Substitutions in an antibody Fv modelled against a BIG2 domain-containing protein

The site considered here asks a binder to cover exposed hydrophobic side chains while accommodating charges of both signs among them. It lies on a BIG2 domain-containing protein from the Bacteroidota/Chlorobiota group, where strands present phenylalanines, valines and an arginine, and neighbouring loops add a tyrosine, more arginines and a pair of aspartates. Every structure below is computed, and every outcome comes from a predicted interface score rather than a measurement.

Target sequence: MKIEMLLLTVISLFALSCSTEPEPRAHIAVFPTTMTLKVGTSRPASAIVRDYKGIAPTIVWFSRGGAVALFPVSGTLVTVTGRQVGVDAARATVSSYTVDDGFLTVTVTR

Starting Fv: VH: QVQLQESGPGLVKPSETLSLTCTVSGYTFTPGDLWNWIRQPFGKGLEWMGYIFLDGTTNFNPSLKNRVTISRDTSKNQFSLKLSSVTAADTAVYYCARSYYSSALDYWGQGTTVTVSS VL: DIQMTQSPSSLSASVGDRVTITCRASQDIGIGLNWYQQKPGKAPKLLIYYAAILESGVPSRFSGSGSGTDYTFTISSLQPEDIATYFCQQDQRKLLTFGGGTKLEIK

Folding the sequences together gives this model.
Amino acid sequence: MKIEMLLLTVISLFALSCSTEPEPRAHIAVFPTTMTLKVGTSRPASAIVRDYKGIAPTIVWFSRGGAVALFPVSGTLVTVTGRQVGVDAARATVSSYTVDDGFLTVTVTR
Amino acid sequence: QVQLQESGPGLVKPSETLSLTCTVSGYTFTPGDLWNWIRQPFGKGLEWMGYIFLDGTTNFNPSLKNRVTISRDTSKNQFSLKLSSVTAADTAVYYCARSYYSSALDYWGQGTTVTVSS
Amino acid sequence: DIQMTQSPSSLSASVGDRVTITCRASQDIGIGLNWYQQKPGKAPKLLIYYAAILESGVPSRFSGSGSGTDYTFTISSLQPEDIATYFCQQDQRKLLTFGGGTKLEIK
């Protein structure tokens, strides 16, 4: 049957594309990944460490752009407050260099 | 105003250890600060060598094959680089620089030239 | 580790020209991309972080854009004082890596 020939072809293509892929790197998943706030308003965000072997390290939140305030700065939950108009990010990080940071991009408007 | 200044010998013999210190003024170290070393061979690009946190946690460029040690002395507001078993290929301008966690390198020292020669 | 490919390696342009430099990451780095200016004999100076945000005191003729793997740095109207080498650098991974640099000269 032509359908059986098509299935065999598909299996062969999958076998050729199934080369070794690296194990997923440990990373911080952030929810949400983008956010829009008015100045003086707040919204929550969260983060979780994924693909980490053992007890997950404590997450720290920081920003650089000056447009947002973050509280508390430690733990899986953060409140993001718009301080001034602009673009910023709330980054979630841990002390272990083997864990990739998470980014929440924040736009603050009037 | 934050200022970083590299110091140490400008000439180091092959196979010896290169040792530099960065002195930070106008700023007290915080737990989130990364104190970085970056080098630049003449006319070439920038190579990140490693960093240290206030708590002593370090990370190093694996291309340097475990030749790098970074330490800090918080009582003197200093951090230091040691690069072992140097060769002529280690001749470069060496910079210290600050970042807050993995963010951008926003404060740089002026750089110090280290020549590796007999 | 994340490789940063920067192009062109050198560039000549006239005062007033629009200058564009590109940077490509070997893996997705989101907005974790910075741009530095290094004038001859000086340390690098941060111009742009988060791919597009100007550092305080940086002239508005400088701009950046991009996300993911492809990034662009632009000087809208080249000035004589912009003679420098420009570097991109990723900070999404804690093992920081720089692009090879672009030497910018005035014709």

HC and LC denote the binder's heavy and light chains. Numbering is sequential along each chain and follows no antibody scheme. Each candidate is built from and compared with the template, the best design so far, which at first is the starting Fv.

Candidate 1, LC D91Y in CDR-L3, ranks far lower than the template. The aspartate forms a salt bridge with target Arg91, and its backbone makes a hydrogen bond to the same residue. Tyrosine loses both and rests against target Asp101, while neighbouring LC Gln92 loses its packing on target Phe103. New contacts elsewhere, including a hydrogen bond from the HC Tyr101 backbone to target Arg91, apparently cannot replace the charge pair.

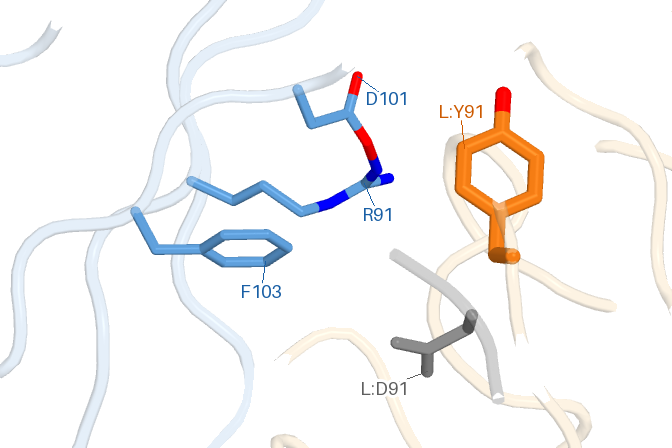
LC D91Y with target Arg91, Asp101 and Phe103, showing the old side chain in gray, the new one in orange and the target residues in blue. Only one of the repeated predictions is pictured each time, with dashes for its possible hydrogen bonds; the discussion ignores those that don't recur across predictions.

With LC D91R, candidate 2, predicted affinity is much lower. The model cannot place this variant reliably, so its contacts are unknown. A reasonable inference is that replacing the acidic partner of target Arg91 with another arginine turns attraction into repulsion and adds bulk as well.

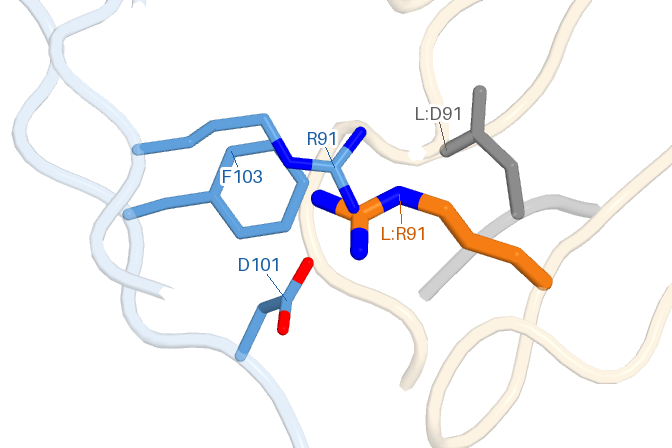
LC D91R superimposed on the template's pose, with target Arg91, Asp101 and Phe103.

Candidate 3 carries HC Y100F in CDR-H3 and ranks about level with the template, which is retained. Both rings lie against target Phe62. Phenylalanine lacks only the hydroxyl of tyrosine, so that group seems to contribute little here.

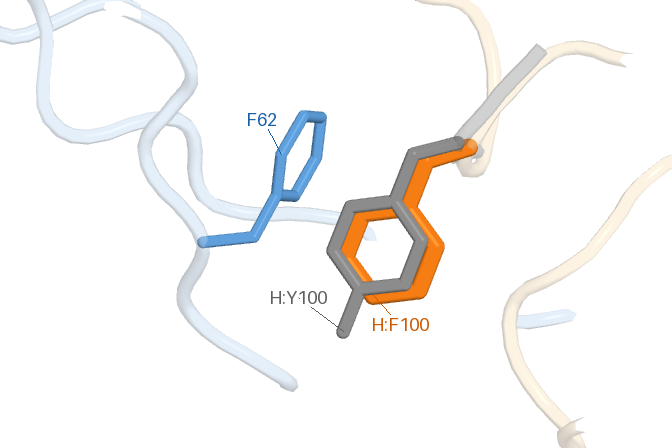
HC Y100F beside target Phe62.

Candidate 4, HC Y100M + LC Y50K, is far inferior by the score. In the template, HC Tyr100 meets target Phe62, and LC Tyr50 in CDR-L2 spans target Arg64, Ala89 and Phe103. No dependable binding geometry emerges for the variant. Exchanging a broad ring for a positive charge near target Arg64 could be costly, but the two substitutions arrive together and neither can be assigned the loss.

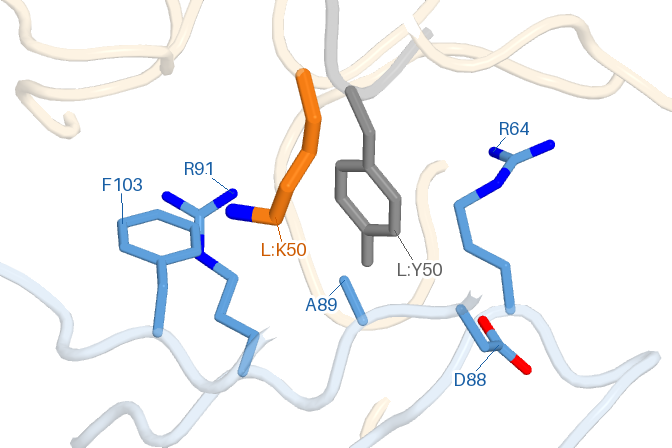
LC Y50K with target Arg64, Asp88, Ala89, Arg91 and Phe103.

HC Y100K, candidate 5, leaves predicted affinity essentially unchanged and is not adopted. Lysine only grazes target Phe62, where tyrosine packs against it, and HC Arg98 no longer lies near the similarly charged target Arg64. These effects may offset each other, or the ring may simply matter little. Such tolerance casts suspicion on LC Y50K in the preceding pair, although methionine is not tested alone.

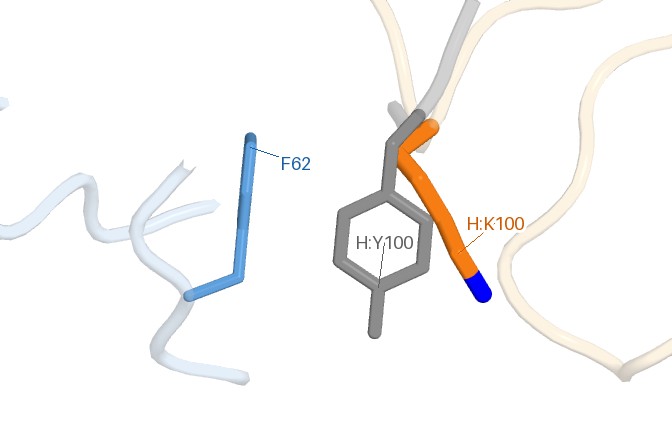
HC Y100K beside target Phe62.

Candidate 6 alters the next CDR-H3 residue, HC Y101Q, and the modelled interaction is about as strong as before. Tyrosine covers target Val60, Phe62 and Thr93 on the strands. Glutamine gives up Val60 but still reaches the others, suggesting that neither that contact nor an aromatic ring is essential. The template keeps its tyrosine.

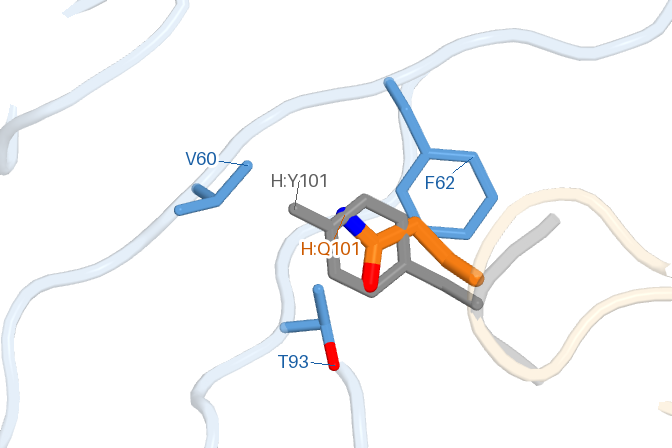
HC Y101Q with target Val60, Phe62 and Thr93.

In candidate 7, LC D91G + LC Q92A, the modelled interaction gets weaker. Glycine preserves the backbone hydrogen bond to target Arg91 but cannot form the salt bridge. Alanine makes only marginal contacts, whereas glutamine lies against target Phe103 and hydrogen-bonds to the backbone of target Asp101. The missing carboxylate would fit the earlier results at LC position 91, though this pair does not separate the two effects.

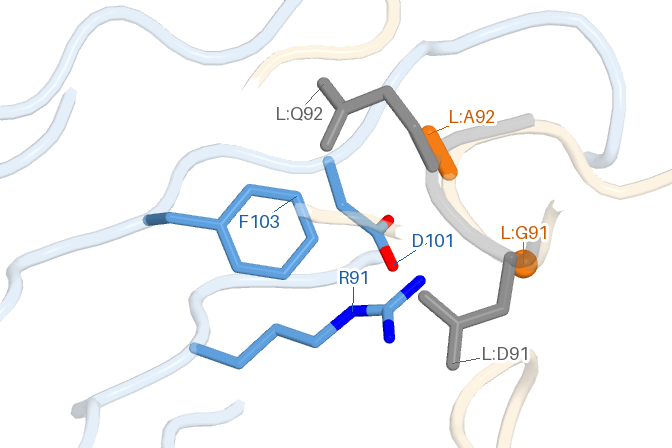
LC D91G + LC Q92A with target Arg91, Asp101 and Phe103.

Candidate 8, HC Y101T, ranks lower. Threonine touches target Phe62 and Ser63 but loses Val60 and Thr93. Elsewhere, LC Tyr49 and LC Tyr50 come away from target Gly65 and Arg64, respectively. Since glutamine also loses Val60 without penalty, the likelier difficulty is that a short, branched side chain cannot reach across to target Thr93.

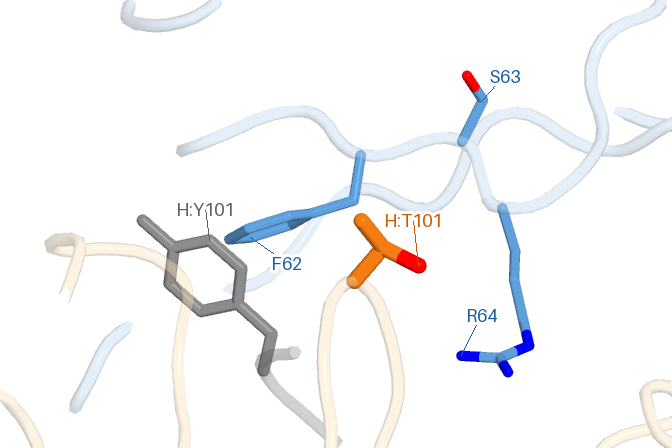
HC Y101T with target Phe62, Ser63 and Arg64, the template binder being superimposed on the new pose.

Predicted affinity falls sharply with LC D91K, candidate 9. The salt bridge and backbone hydrogen bond to target Arg91 disappear, and the lysine places its positive charge close to that arginine. Repulsion probably contributes, but neutral tyrosine also fares very poorly. What every substitution at this position has in common is the removal of the acid.

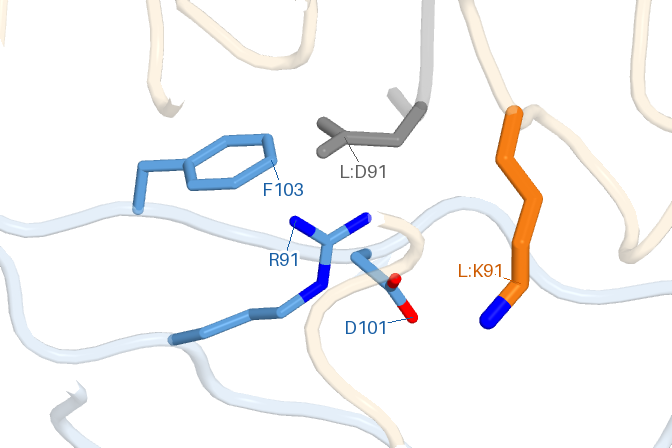
LC D91K with target Arg91, Asp101 and Phe103.

Candidate 10, LC E55K in CDR-L2, is inferior by the score. Glutamate forms a salt bridge with target Arg64, a loop residue that also pairs with HC Asp106. Lysine finds no lasting partner on the target. The result suggests that this arginine is better accommodated with acidic side chains from both antibody chains.

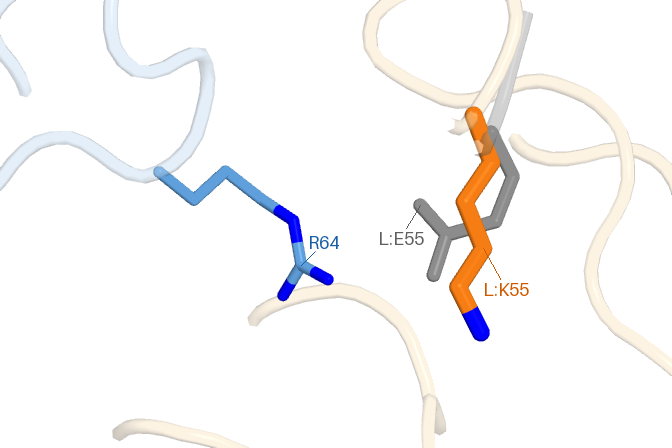
LC E55K with target Arg64.

For candidate 11, LC Q92S, the ranking hardly moves, and the starting Fv remains the template. Serine gives up glutamine's hydrogen bond to the target Asp101 backbone and merely brushes target Arg91, Asp100, Asp101 and Phe103. The glutamine contacts thus appear dispensable, which points indirectly to the lost aspartate as the main cost in LC D91G + LC Q92A.

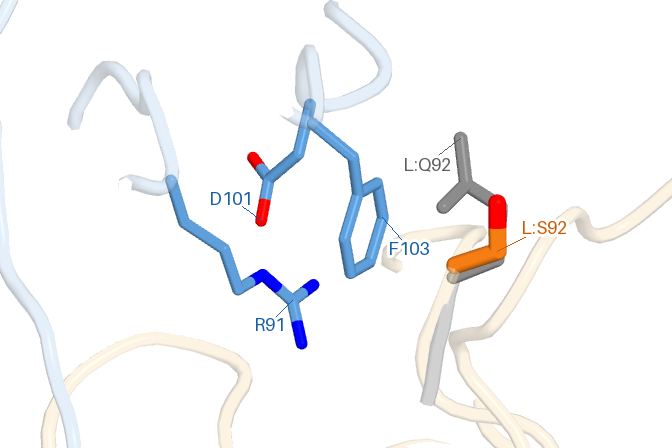
LC Q92S with target Arg91, Asp101 and Phe103.

Candidate 12 introduces LC G30S in CDR-L1, and the modelled interaction gets stronger. Glycine has no persistent contact, whereas serine rests against target Phe103. LC Ile53 also gains target Asp88, while packing is lost between LC Gln92 and target Phe103, LC Tyr49 and target Gly65, and LC Tyr50 and target Arg64. The benefit may come from a small side chain meeting the phenyl ring, from a less flexible loop, or from both. This candidate becomes the template.

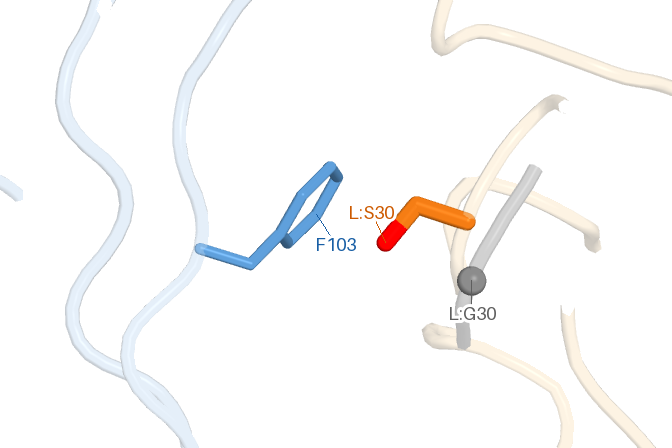
LC G30S beside target Phe103.

LC I53Y in CDR-L2, candidate 13, scores about the same as the new template and is not carried forward. Tyrosine keeps the packing of isoleucine against target Val87 and Asp88 and adds a hydrogen bond to the Asp88 backbone. That bond brings no evident gain, perhaps because it only replaces bonds to water.

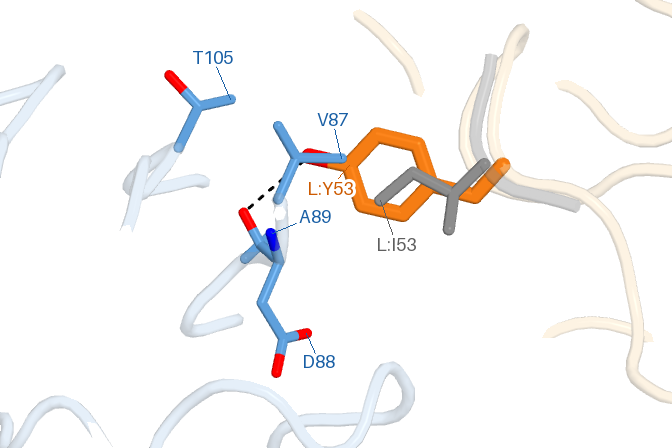
LC I53Y with target Val87, Asp88, Ala89 and Thr105.

Candidate 14, LC R93H in CDR-L3, has higher predicted affinity. The original arginine forms a salt bridge with target Asp100 but also sits near the positive target Arg25. Histidine, mostly uncharged at neutral pH, stays against both and hydrogen-bonds to Asp100. LC Gln27 gains a hydrogen bond to target Arg25, and LC Gln92 gains packing on target Asp100 and a main-chain hydrogen bond with target Asp101, although LC Lys94 loses its bonds to the backbone of target Val94 and Ser96. Relief of repulsion plausibly outweighs the lost salt bridge. The substitution joins LC G30S in the template.

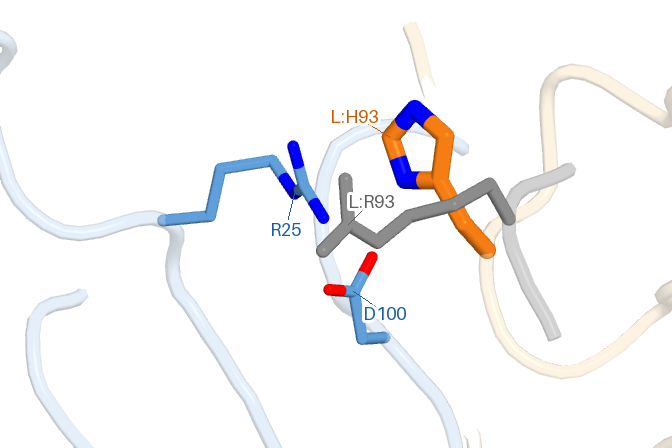
LC R93H with target Arg25 and Asp100.

Candidate 15, HC Y51S + LC Q92K, is superior by the score. In CDR-H2, the tyrosine scarcely meets target Tyr97, whereas the smaller serine hydrogen-bonds to it. In CDR-L3, lysine retains the packing on target Asp100 and Phe103 and the main-chain bond with target Asp101, losing only glutamine's side-chain hydrogen bond. A positive charge may suit this acidic loop, although no salt bridge from the new lysine appears. The gain cannot be divided between the substitutions, and both enter the template.

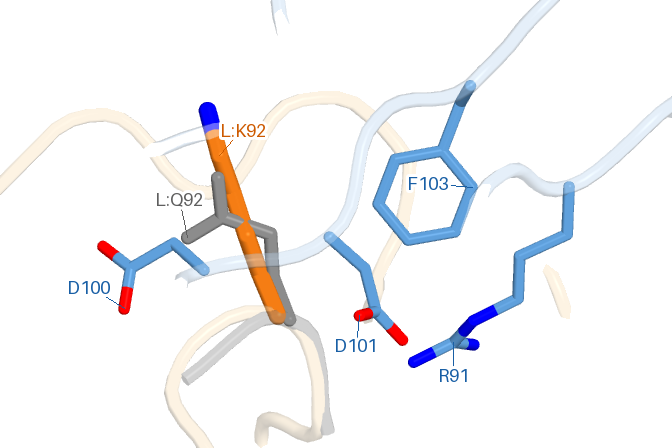
LC Q92K with target Arg91, Asp100, Asp101 and Phe103.

With LC G32A in CDR-L1, candidate 16, the modelled interaction gets much weaker. Alanine presses against target Phe103, which glycine hardly reaches. Meanwhile, HC Ser103 loses target Phe62, LC Ile53 loses target Asp88 and LC Lys92 loses target Asp100, as new contacts form with target Val94 and Tyr97. The added methyl group may shift the binder where space is tight, though the contacts do not fully explain so large a drop. Glycine is retained.

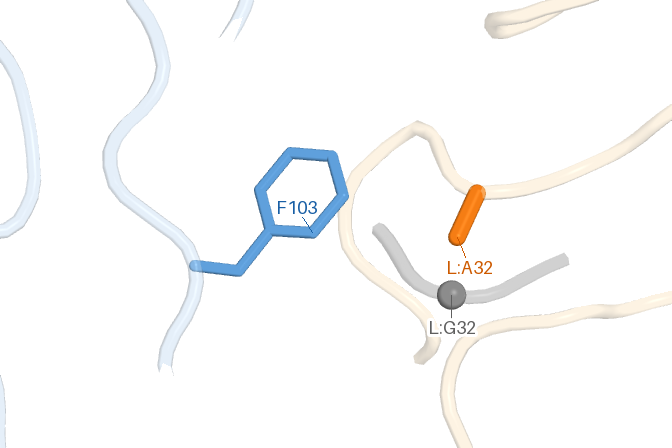
LC G32A beside target Phe103.

Candidate 17, LC Y50W, ranks alongside the template and does not replace it. The tyrosine at this stage lies against target Ala89, Arg91 and Phe103. Tryptophan keeps these and extends to target Phe62, Ser63 and Arg64, while HC Asp106 loses its packing on Arg64. There seems to be room for a larger aromatic ring, but the wider coverage brings no net predicted benefit.

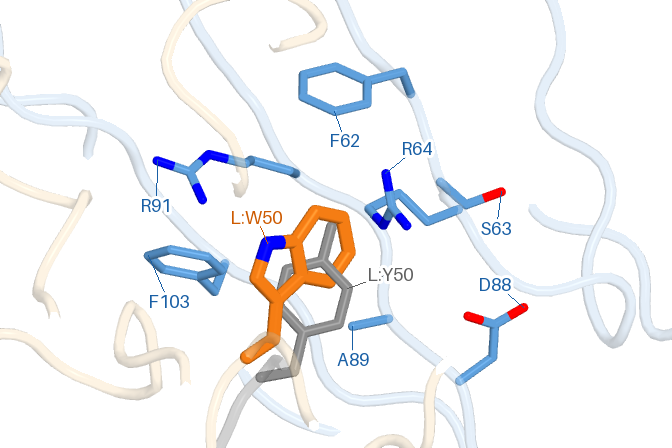
LC Y50W with target Phe62, Ser63, Arg64, Asp88, Ala89, Arg91 and Phe103.

LC I53V, candidate 18, makes no appreciable difference to predicted affinity, and the template stands. The shorter valine holds target Val87 but not Asp88. LC Tyr50 picks up target Asp88 and a hydrogen bond to the target Arg64 backbone, while LC Ser30 leaves target Phe103. These changes may balance, and they caution against explaining the benefit of LC G30S by its ring contact alone.

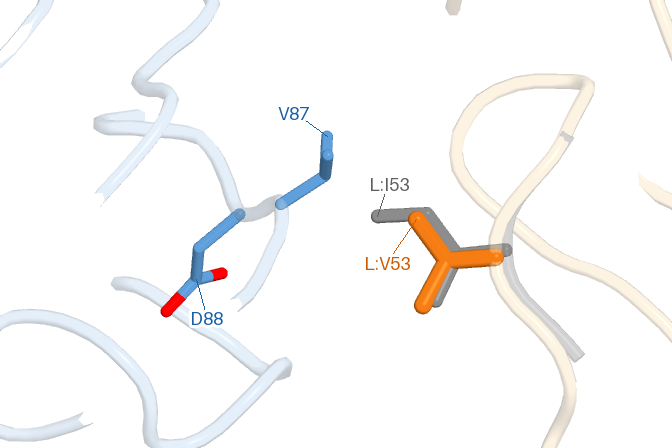
LC I53V with target Val87 and Asp88.

The best design overall is candidate 15, which carries HC Y51S + LC G30S + LC Q92K + LC R93H. It ranks far higher than the starting Fv, and its interface is predicted with confidence.

Final Fv: VH: QVQLQESGPGLVKPSETLSLTCTVSGYTFTPGDLWNWIRQPFGKGLEWMGSIFLDGTTNFNPSLKNRVTISRDTSKNQFSLKLSSVTAADTAVYYCARSYYSSALDYWGQGTTVTVSS VL: DIQMTQSPSSLSASVGDRVTITCRASQDISIGLNWYQQKPGKAPKLLIYYAAILESGVPSRFSGSGSGTDYTFTISSLQPEDIATYFCQQDKHKLLTFGGGTKLEIK

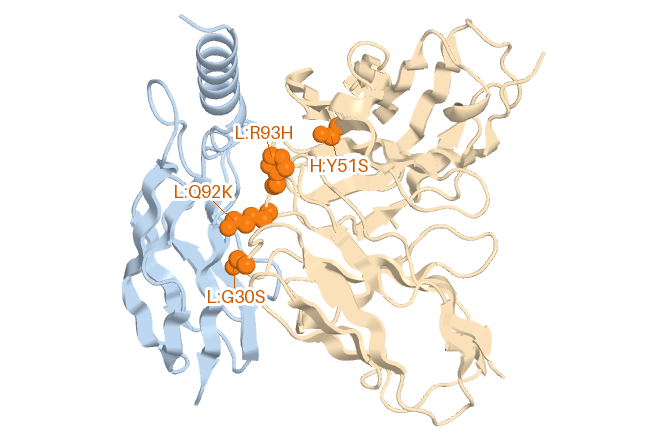
The whole final complex, with the target in pale blue, the binder in pale orange and the side chains that differ from the start as orange spheres.

The predictions favor a binder that answers the target's charges locally. The clearest preference is for aspartate at LC 91, opposite target Arg91, followed by glutamate at LC 55, which shares target Arg64 with HC Asp106. Where target Arg25 adjoins Asp100, histidine is preferred to arginine at LC 93. LC Lys94 pairs with target Asp101 in the model, although no substitution tests it.

Around target Phe103, the favored arrangement is serine at LC 30, glycine at LC 32 and an aromatic side chain, tyrosine or tryptophan, at LC 50. HC 101 appears to need enough length to reach both target Phe62 and Thr93, as tyrosine and glutamine do. Serine at HC 51, bonded to target Tyr97, and lysine at LC 92 are supported as a pair. HC 100 and LC 53 accept the single substitutions tried without gaining from them. The predictions argue against removing the acid at LC 91, placing a positive charge opposite target Arg91 or Arg64, shortening HC 101 to threonine, and adding even a methyl group at LC 32.